The target was an RNA polymerase sigma-70 region 2 domain-containing protein from Bacteroidota, possibly one domain of a longer chain. Its site was a largely helical surface, with aromatic and aliphatic side chains bordered by charged ones.

Target sequence: MSYNSRYHHTAVQLQEEHLIIEAAKADPNNFAPLYDKYYKQIFGYLYQRMEDKDTAFDLTSQVFLKALTNLSKYEFKGVPFASWLYRIAHSELMQLFREQKINVVSMRILAT

Starting 72-residue minibinder: MEFSEKQKRVAPQLAKMERRLVEEYRRHRGKVPEDAAARLDRRLRRAADELGVDFEAFKEYYERYVAEEEAQ

Backbone model:
Amino acid sequence: MSYNSRYHHTAVQLQEEHLIIEAAKADPNNFAPLYDKYYKQIFGYLYQRMEDKDTAFDLTSQVFLKALTNLSKYEFKGVPFASWLYRIAHSELMQLFREQKINVVSMRILAT
Amino acid sequence: MEFSEKQKRVAPQLAKMERRLVEEYRRHRGKVPEDAAARLDRRLRRAADELGVDFEAFKEYYERYVAEEEAQ
């Protein structure tokens, strides 16, 4: 964790964010503040870890899509929402690498 | 084509995310994403899968939403 305004929240800030998350669970239209707040952090995380930098743009959108559609599964644990977003981002990155690996193996088998 | 109101409200958020993606990509690359349509199609498929709805129906709903928004 580097600059703490991304990862350290006061108790008040955590409570305010929790209310936004609960509103977004009820109505996806309320998700936008979470997306706007965390976009650059998630994009930066993915961008630094991709050989194909253009894929980072797509993957960032997919992370937030998954967060939006699975928000009902999010449980507040006294830490910023970013922690859950990073778990999703890591999972999407690993899934992408797994899919690329499987496709290459399948293509080799079929080519014989 | 029967989406709940909650499912319907995912489309505006996807449109916002797509506009941001194109904007950020253009800022970094000076052009639109290569295969932008195919990439959006994949995101719509994932959205439909995550929502448990038919892809073609959800894609059609999304496209109508975007068209109506742009007409205003």
């Amino acid at each position: 964790m580097s600059y703490n305004s991304r990862y350290h929240h006061t108790a008040v800030q955590l409570q305010e964010e929790h209310l936004i998350i609960e509103a977004a669970k009820a109505d996806p239209n309320n998700f936008a503040p979470l997306y706007d707040k965390y976009y650059k952090q998630i994009f930066g995380y993915l961008y630094q870890r991709m050989e194909d930098k253009d894929t980072a743009f797509d993957l960032t959108s997919q992370v937030f899509l998954k967060a939006l559609t699975n928000l009902s599964k999010y449980e507040f644990k006294g830490v910023p929402f970013a922690s859950w977003l990073y778990r999703i981002a890591h999972s999407e990155l690993m899934q992408l690498f797994r899919e690329q690996k499987i496709n290459v193996v399948s293509m080799r088998i079929l080519a014989t | 084509m029967e989406f709940s109101e909650k499912q319907k409200r995912v489309a505006p958020q996807l449109a916002k995310m797509e506009r941001r993606l194109v904007e950020e990509y253009r800022r970094h690359r000076g052009k639109v994403p290569e295969d932008a349509a195919a990439r959006l199609d994949r995101r719509l498929r994932r959205a439909a899968d995550e929502l448990g709805v038919d892809f073609e129906a959800f894609k059609e709903y999304y496209e109508r939403y975007v068209a109506e928004e742009e007409a205003q």

Structures and binding outcomes alike came from prediction, and nothing was measured.

Binder helix 1 lay along target P28, F31, Y35 and F57, while helix 2 reached target D58, L65 and T69. Each variant was built on the parent sequence, the best design so far, and its substitutions were carried forward only if it ranked better. Below, residues belong to the binder unless marked as the target's.

K16R with R29F made the modelled interaction much weaker. In helix 1, R16 kept the salt bridge to target D36 but left target Y35. F29 exchanged a salt bridge with target D54 for contact with target F43, Y47 and K53, and the distant K6 lost its contacts. The new aromatic packing apparently did not compensate.

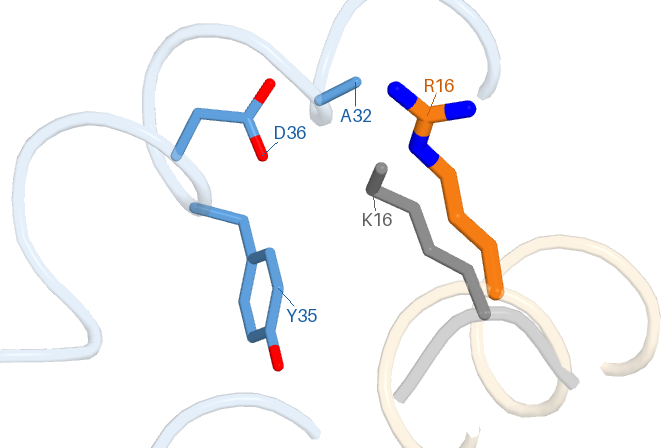
K16R beside target A32, Y35 and D36, with the old side chain gray, the new one orange and target residues blue. In every panel, a dashed line is a polar contact in that particular model; some don't hold up in repeat predictions, and the text doesn't count them.

The variant carrying R9Q and R20G ranked worse. Q9 hydrogen-bonded to target N29 but, being neutral, could not keep the salt bridge to target D27. G20 had no side chain to lay against target Y35 and Y39, and glycine may also have loosened helix 1.

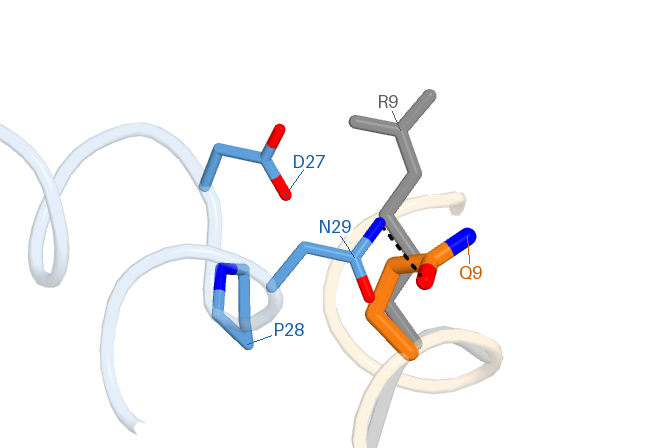
R9Q with target D27, P28 and N29.

Together, K16M, R20V and Y25E were predicted to be severely damaging. The binder could no longer be placed reliably, so its new contacts were unknown. K16 had paired with target D36 and Y25 had hydrogen-bonded to target D54; removing positive charge and adding a carboxylate plausibly suited these acidic neighbours poorly.

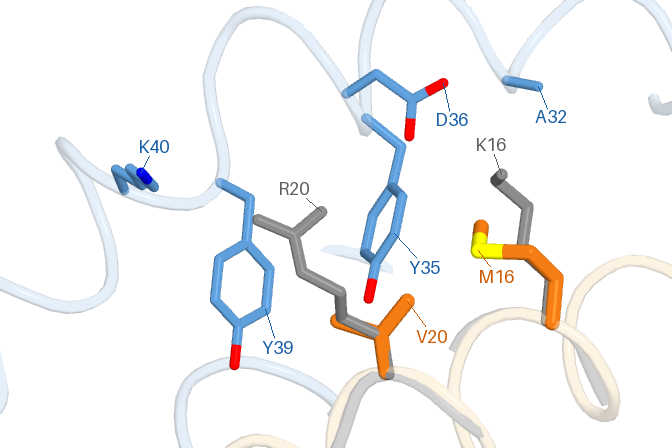
K16M and R20V, overlaid on the parent's pose, with target A32, Y35, D36, Y39 and K40.

Combining R9W, L21F and R39K was expected to reduce affinity. W9 rested against target A26 and P28 without the charge pairing to target D27. F21 reached target D58 as well as F57, while K39, in helix 2, still touched target D58 but formed no salt bridge. No single substitution could be blamed.

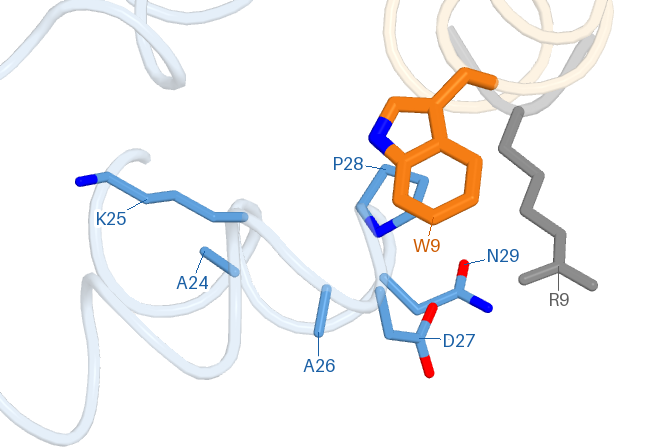
R9W with the target stretch from A24 to N29.

With R29K, A47Y and E50Q, the binder was less likely to bind, by the model. K29 preserved the salt bridge to target D54, and Y47 added a hydrogen bond to target S61. However, Q50 left target T69 and N70 for L65, and K6 disengaged. Fitting a tyrosine into alanine's space may have shifted the binder.

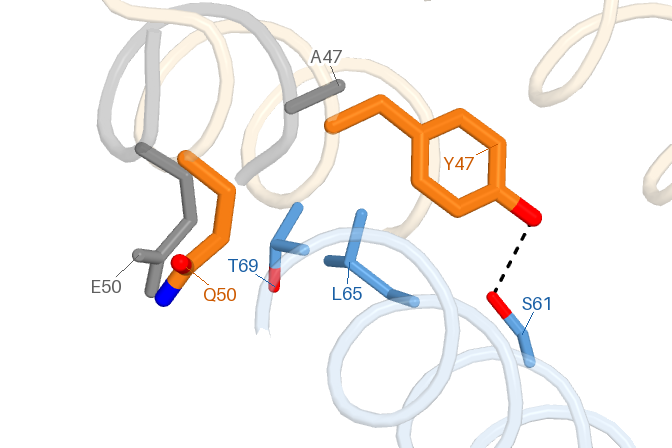
E50Q and A47Y with target S61, L65 and T69, the old binder overlaid on the new pose.

R39E plus R46K, both in helix 2, ranked far worse. The arginines had formed salt bridges with target D58 and E92, respectively, and the variant had no dependable binding geometry. Repulsion between E39 and target D58 was a plausible cause, although the shorter reach of K46 could have contributed.

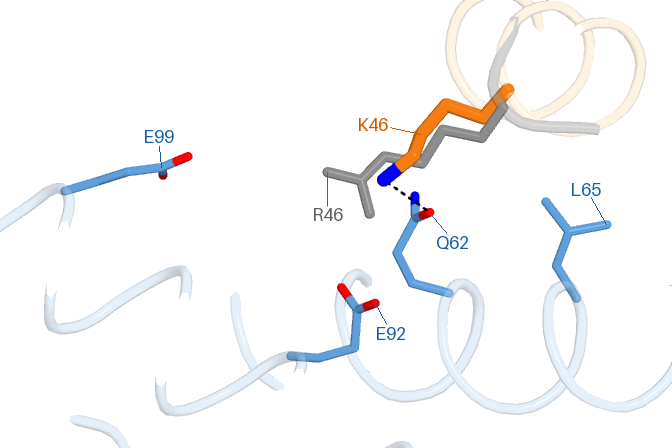
R46K with target Q62, L65, E92 and E99.

P12R and Q13A greatly weakened the modelled interaction. Position 12 only grazed target N29 before and after, and A13 still met target P28 and L68. Elsewhere, K6 lost its contacts and R39 gained some with target D54. These modest changes did not explain so large a drop.

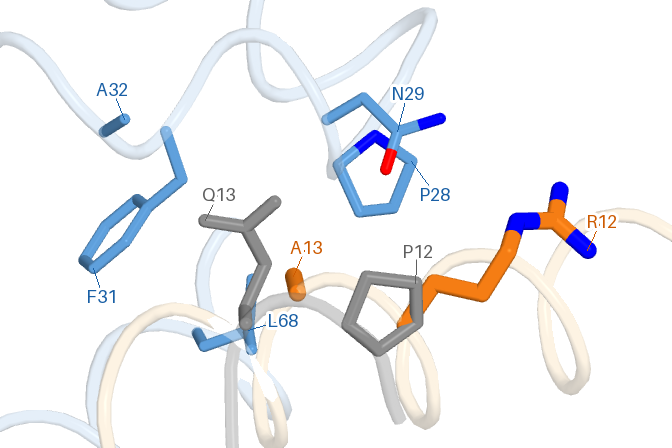
Q13A and P12R with target P28, N29, F31, A32 and L68.

The pair K16F and M17Q was predicted to be damaging. F16 stayed against target A32 and Y35 but gave up the salt bridge to target D36. M17 had nestled among target F31, Y35 and F64, whereas Q17 touched only the tyrosine, suggesting that a polar amide fitted this aromatic cluster poorly.

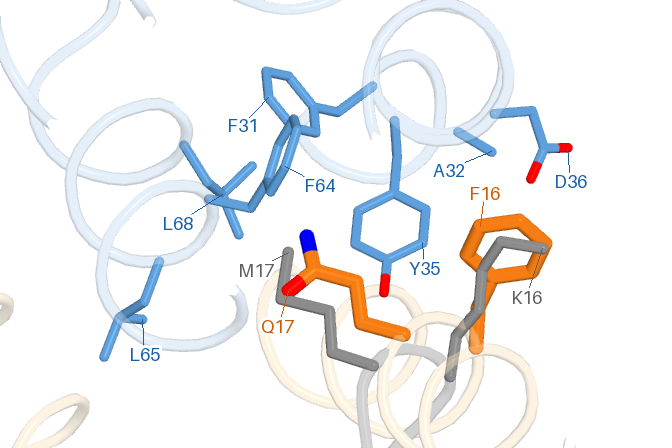
M17Q and K16F with target residues including F31, Y35, D36 and F64.

R20G, this time with R29K, ranked below the parent sequence. K29 maintained the charge pair with target D54, while G20 lost target Y35 and Y39. As in the earlier glycine variant, M17 also slipped off target F31. The repetition pointed toward the glycine, though it was never tested alone.

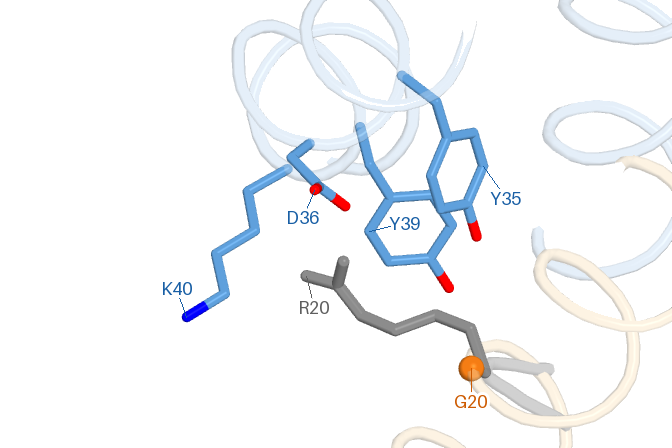
R20G with target Y35, D36, Y39 and K40.

For R9Q, L21V and A47Y together, the expected affinity fell. Q9 retained only target P28, again losing the salt bridge to target D27. The shorter V21 merely brushed target F57, against which leucine had packed. Y47 touched target L65 just as alanine had, so its bulk bought no new partner.

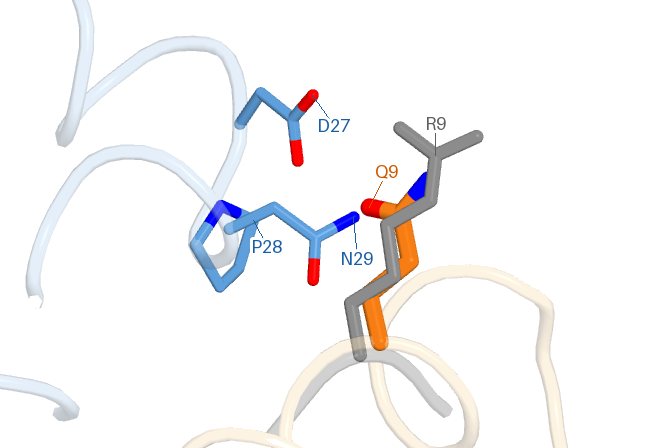
R9Q beside target D27, P28 and N29.

Three leucine substitutions, K6L, V10L and R29L, left the binder far less likely to bind, by the model. Its placement was too uncertain to read contacts. Leucine side chains could reproduce neither the K6 hydrogen bond to the target K25 backbone nor the R29 salt bridge to target D54, so helix 1 may have lost anchoring at both ends.

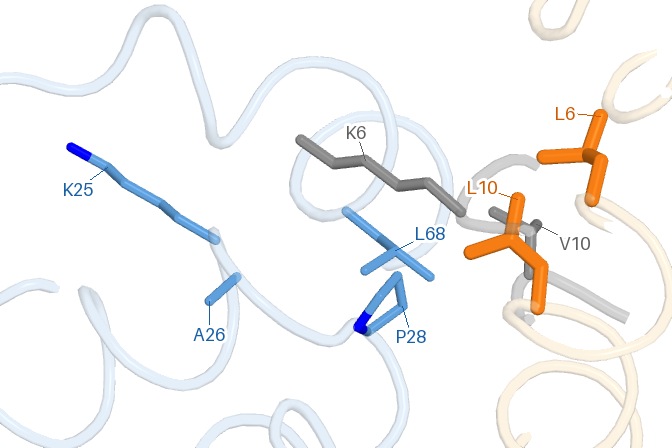
V10L and K6L with target K25, A26, P28 and L68.

Q13F with E50V ranked much worse. F13 left target P28 and reached target F31, Y35 and F64, while M17 lost target F31 and K6 disengaged. The rigid ring may have competed with M17 for space. In helix 2, V50 kept target T69 but lost the hydrogen bond to target N70.

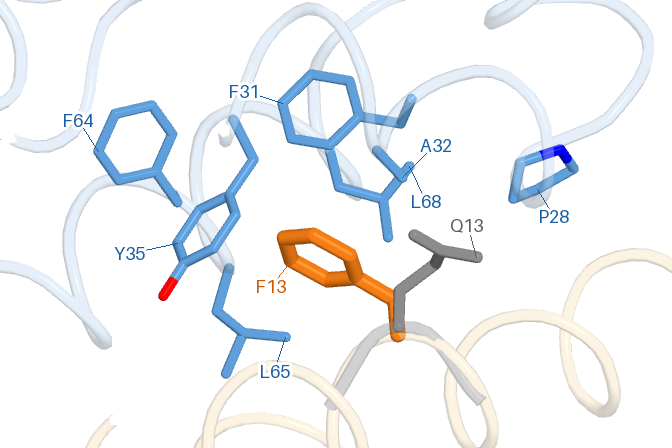
Q13F with target residues including P28, F31, Y35, F64 and L68.

R20V and R42F were expected to reduce affinity sharply. Yet V20 still touched target Y35 and Y39, and position 42 had no consistent target partner in either form, so the contacts offered little explanation. Valine's low helix propensity was one possibility. The starting design remained the parent sequence.

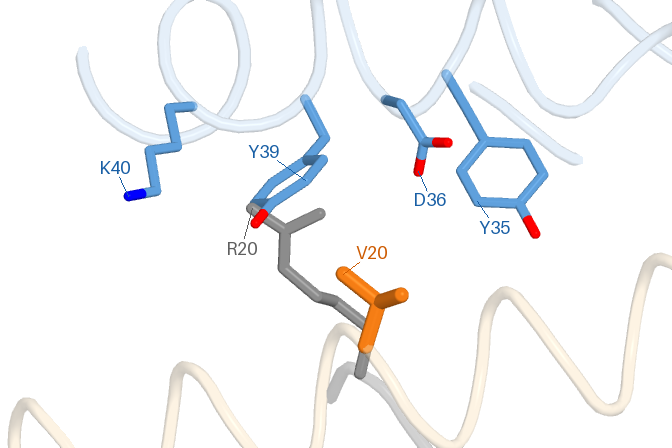
R20V with target Y35, D36, Y39 and K40.

L21M with R39Q made the modelled interaction stronger, and both entered the parent sequence. M21 kept the contact with target F57, perhaps adapting to the ring more easily than branched leucine. Q39 stayed against target D58 without a salt bridge, showing that this pairing was dispensable here. Elsewhere, V10 gained target P28 and E50 formed a salt bridge with target K66, while L51 left target T69. Neither substitution could be credited separately.

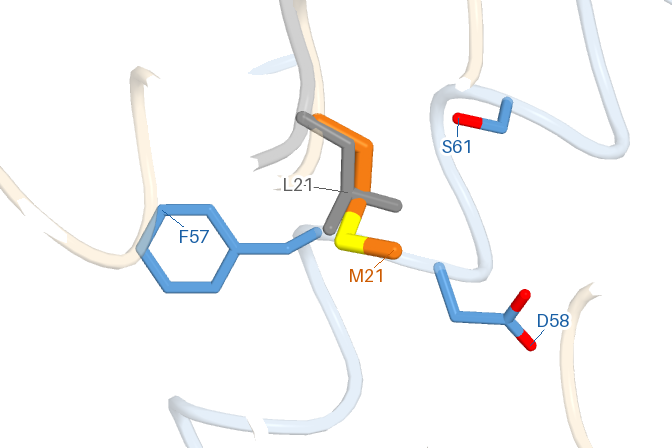
L21M with target F57, D58 and S61.

On that parent sequence, K6H, P12E and Q13M were predicted to be advantageous, and all were kept. M13 gave up glutamine's hydrogen bond to target N29 but added target F31 and A32 to its contacts with target P28, N29 and L68. A flexible nonpolar chain plausibly suited this patch, offering more surface than alanine and less rigidity than phenylalanine, though its effect was not isolated. H6 retained target P28 without the hydrogen bond to the target K25 backbone, and E12, like proline, only skimmed target N29.

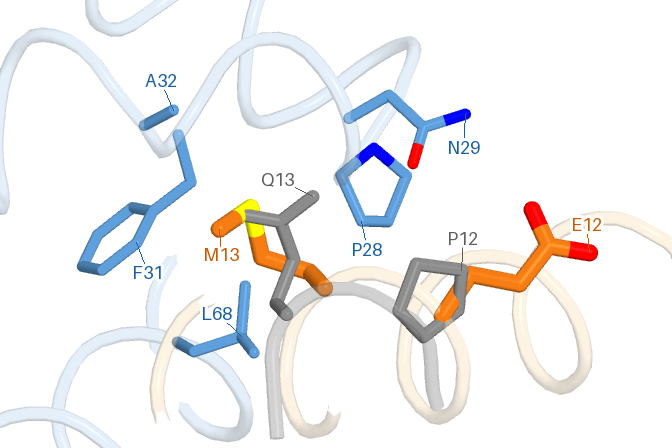
Q13M and P12E with target P28, N29, F31, A32 and L68.

Adding L14F and E24W gave a variant that ranked worse and was set aside. L14 had touched target L65 and L68, but F14 kept only the former. W24 retained target Y39 while trading target F57 for K40 and F43. H28 also lost target F57, and Y25 no longer packed against target D54, suggesting that the larger rings disturbed the seating of helix 1.

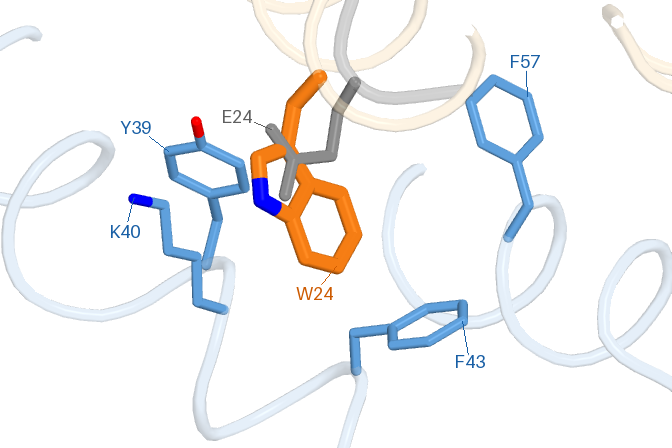
E24W with target Y39, K40, F43 and F57.

The best design overall carried K6H, P12E, Q13M, L21M and R39Q. It ranked far better than the start, and its interface was predicted with confidence.

Final sequence: MEFSEHQKRVAEMLAKMERRMVEEYRRHRGKVPEDAAAQLDRRLRRAADELGVDFEAFKEYYERYVAEEEAQ

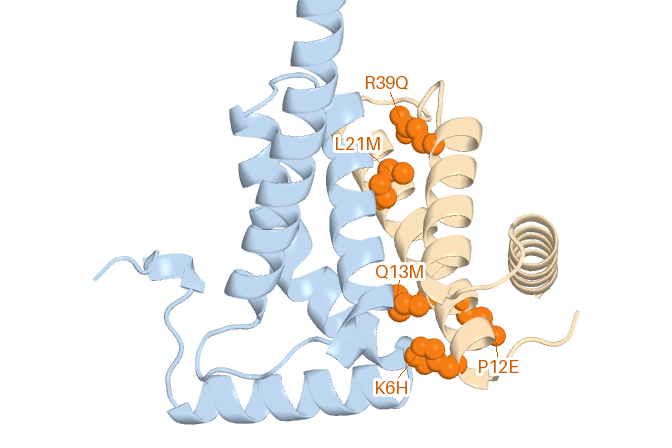
The final complex, with the target pale blue, the binder pale orange and side chains that differ from the start as orange spheres.

Against this target, the predictions favored flexible nonpolar side chains along helix 1: M13 by target P28, F31 and A32, L14 on target L65 and L68, M17 among target F31, Y35 and F64, and M21 on target F57. Around them, R9, R20 and R29 paired with target D27, D36 and D54, respectively, and Y25 hydrogen-bonded to target D54. In helix 2, the favored arrangement had neutral Q39 and basic R43 at target D58, R46 paired with target E92, small A47 against target L65, and acidic E50 engaging target K66 and N70.

The predictions disfavored glycine or valine at binder position 20, a polar residue at 17, acids at 25 or 39, and replacement of R9 or E50. Every variant introducing phenylalanine, tyrosine or tryptophan also ranked worse, even when it gained contacts. Because substitutions always came in groups, these preferences remained inferences about individual positions.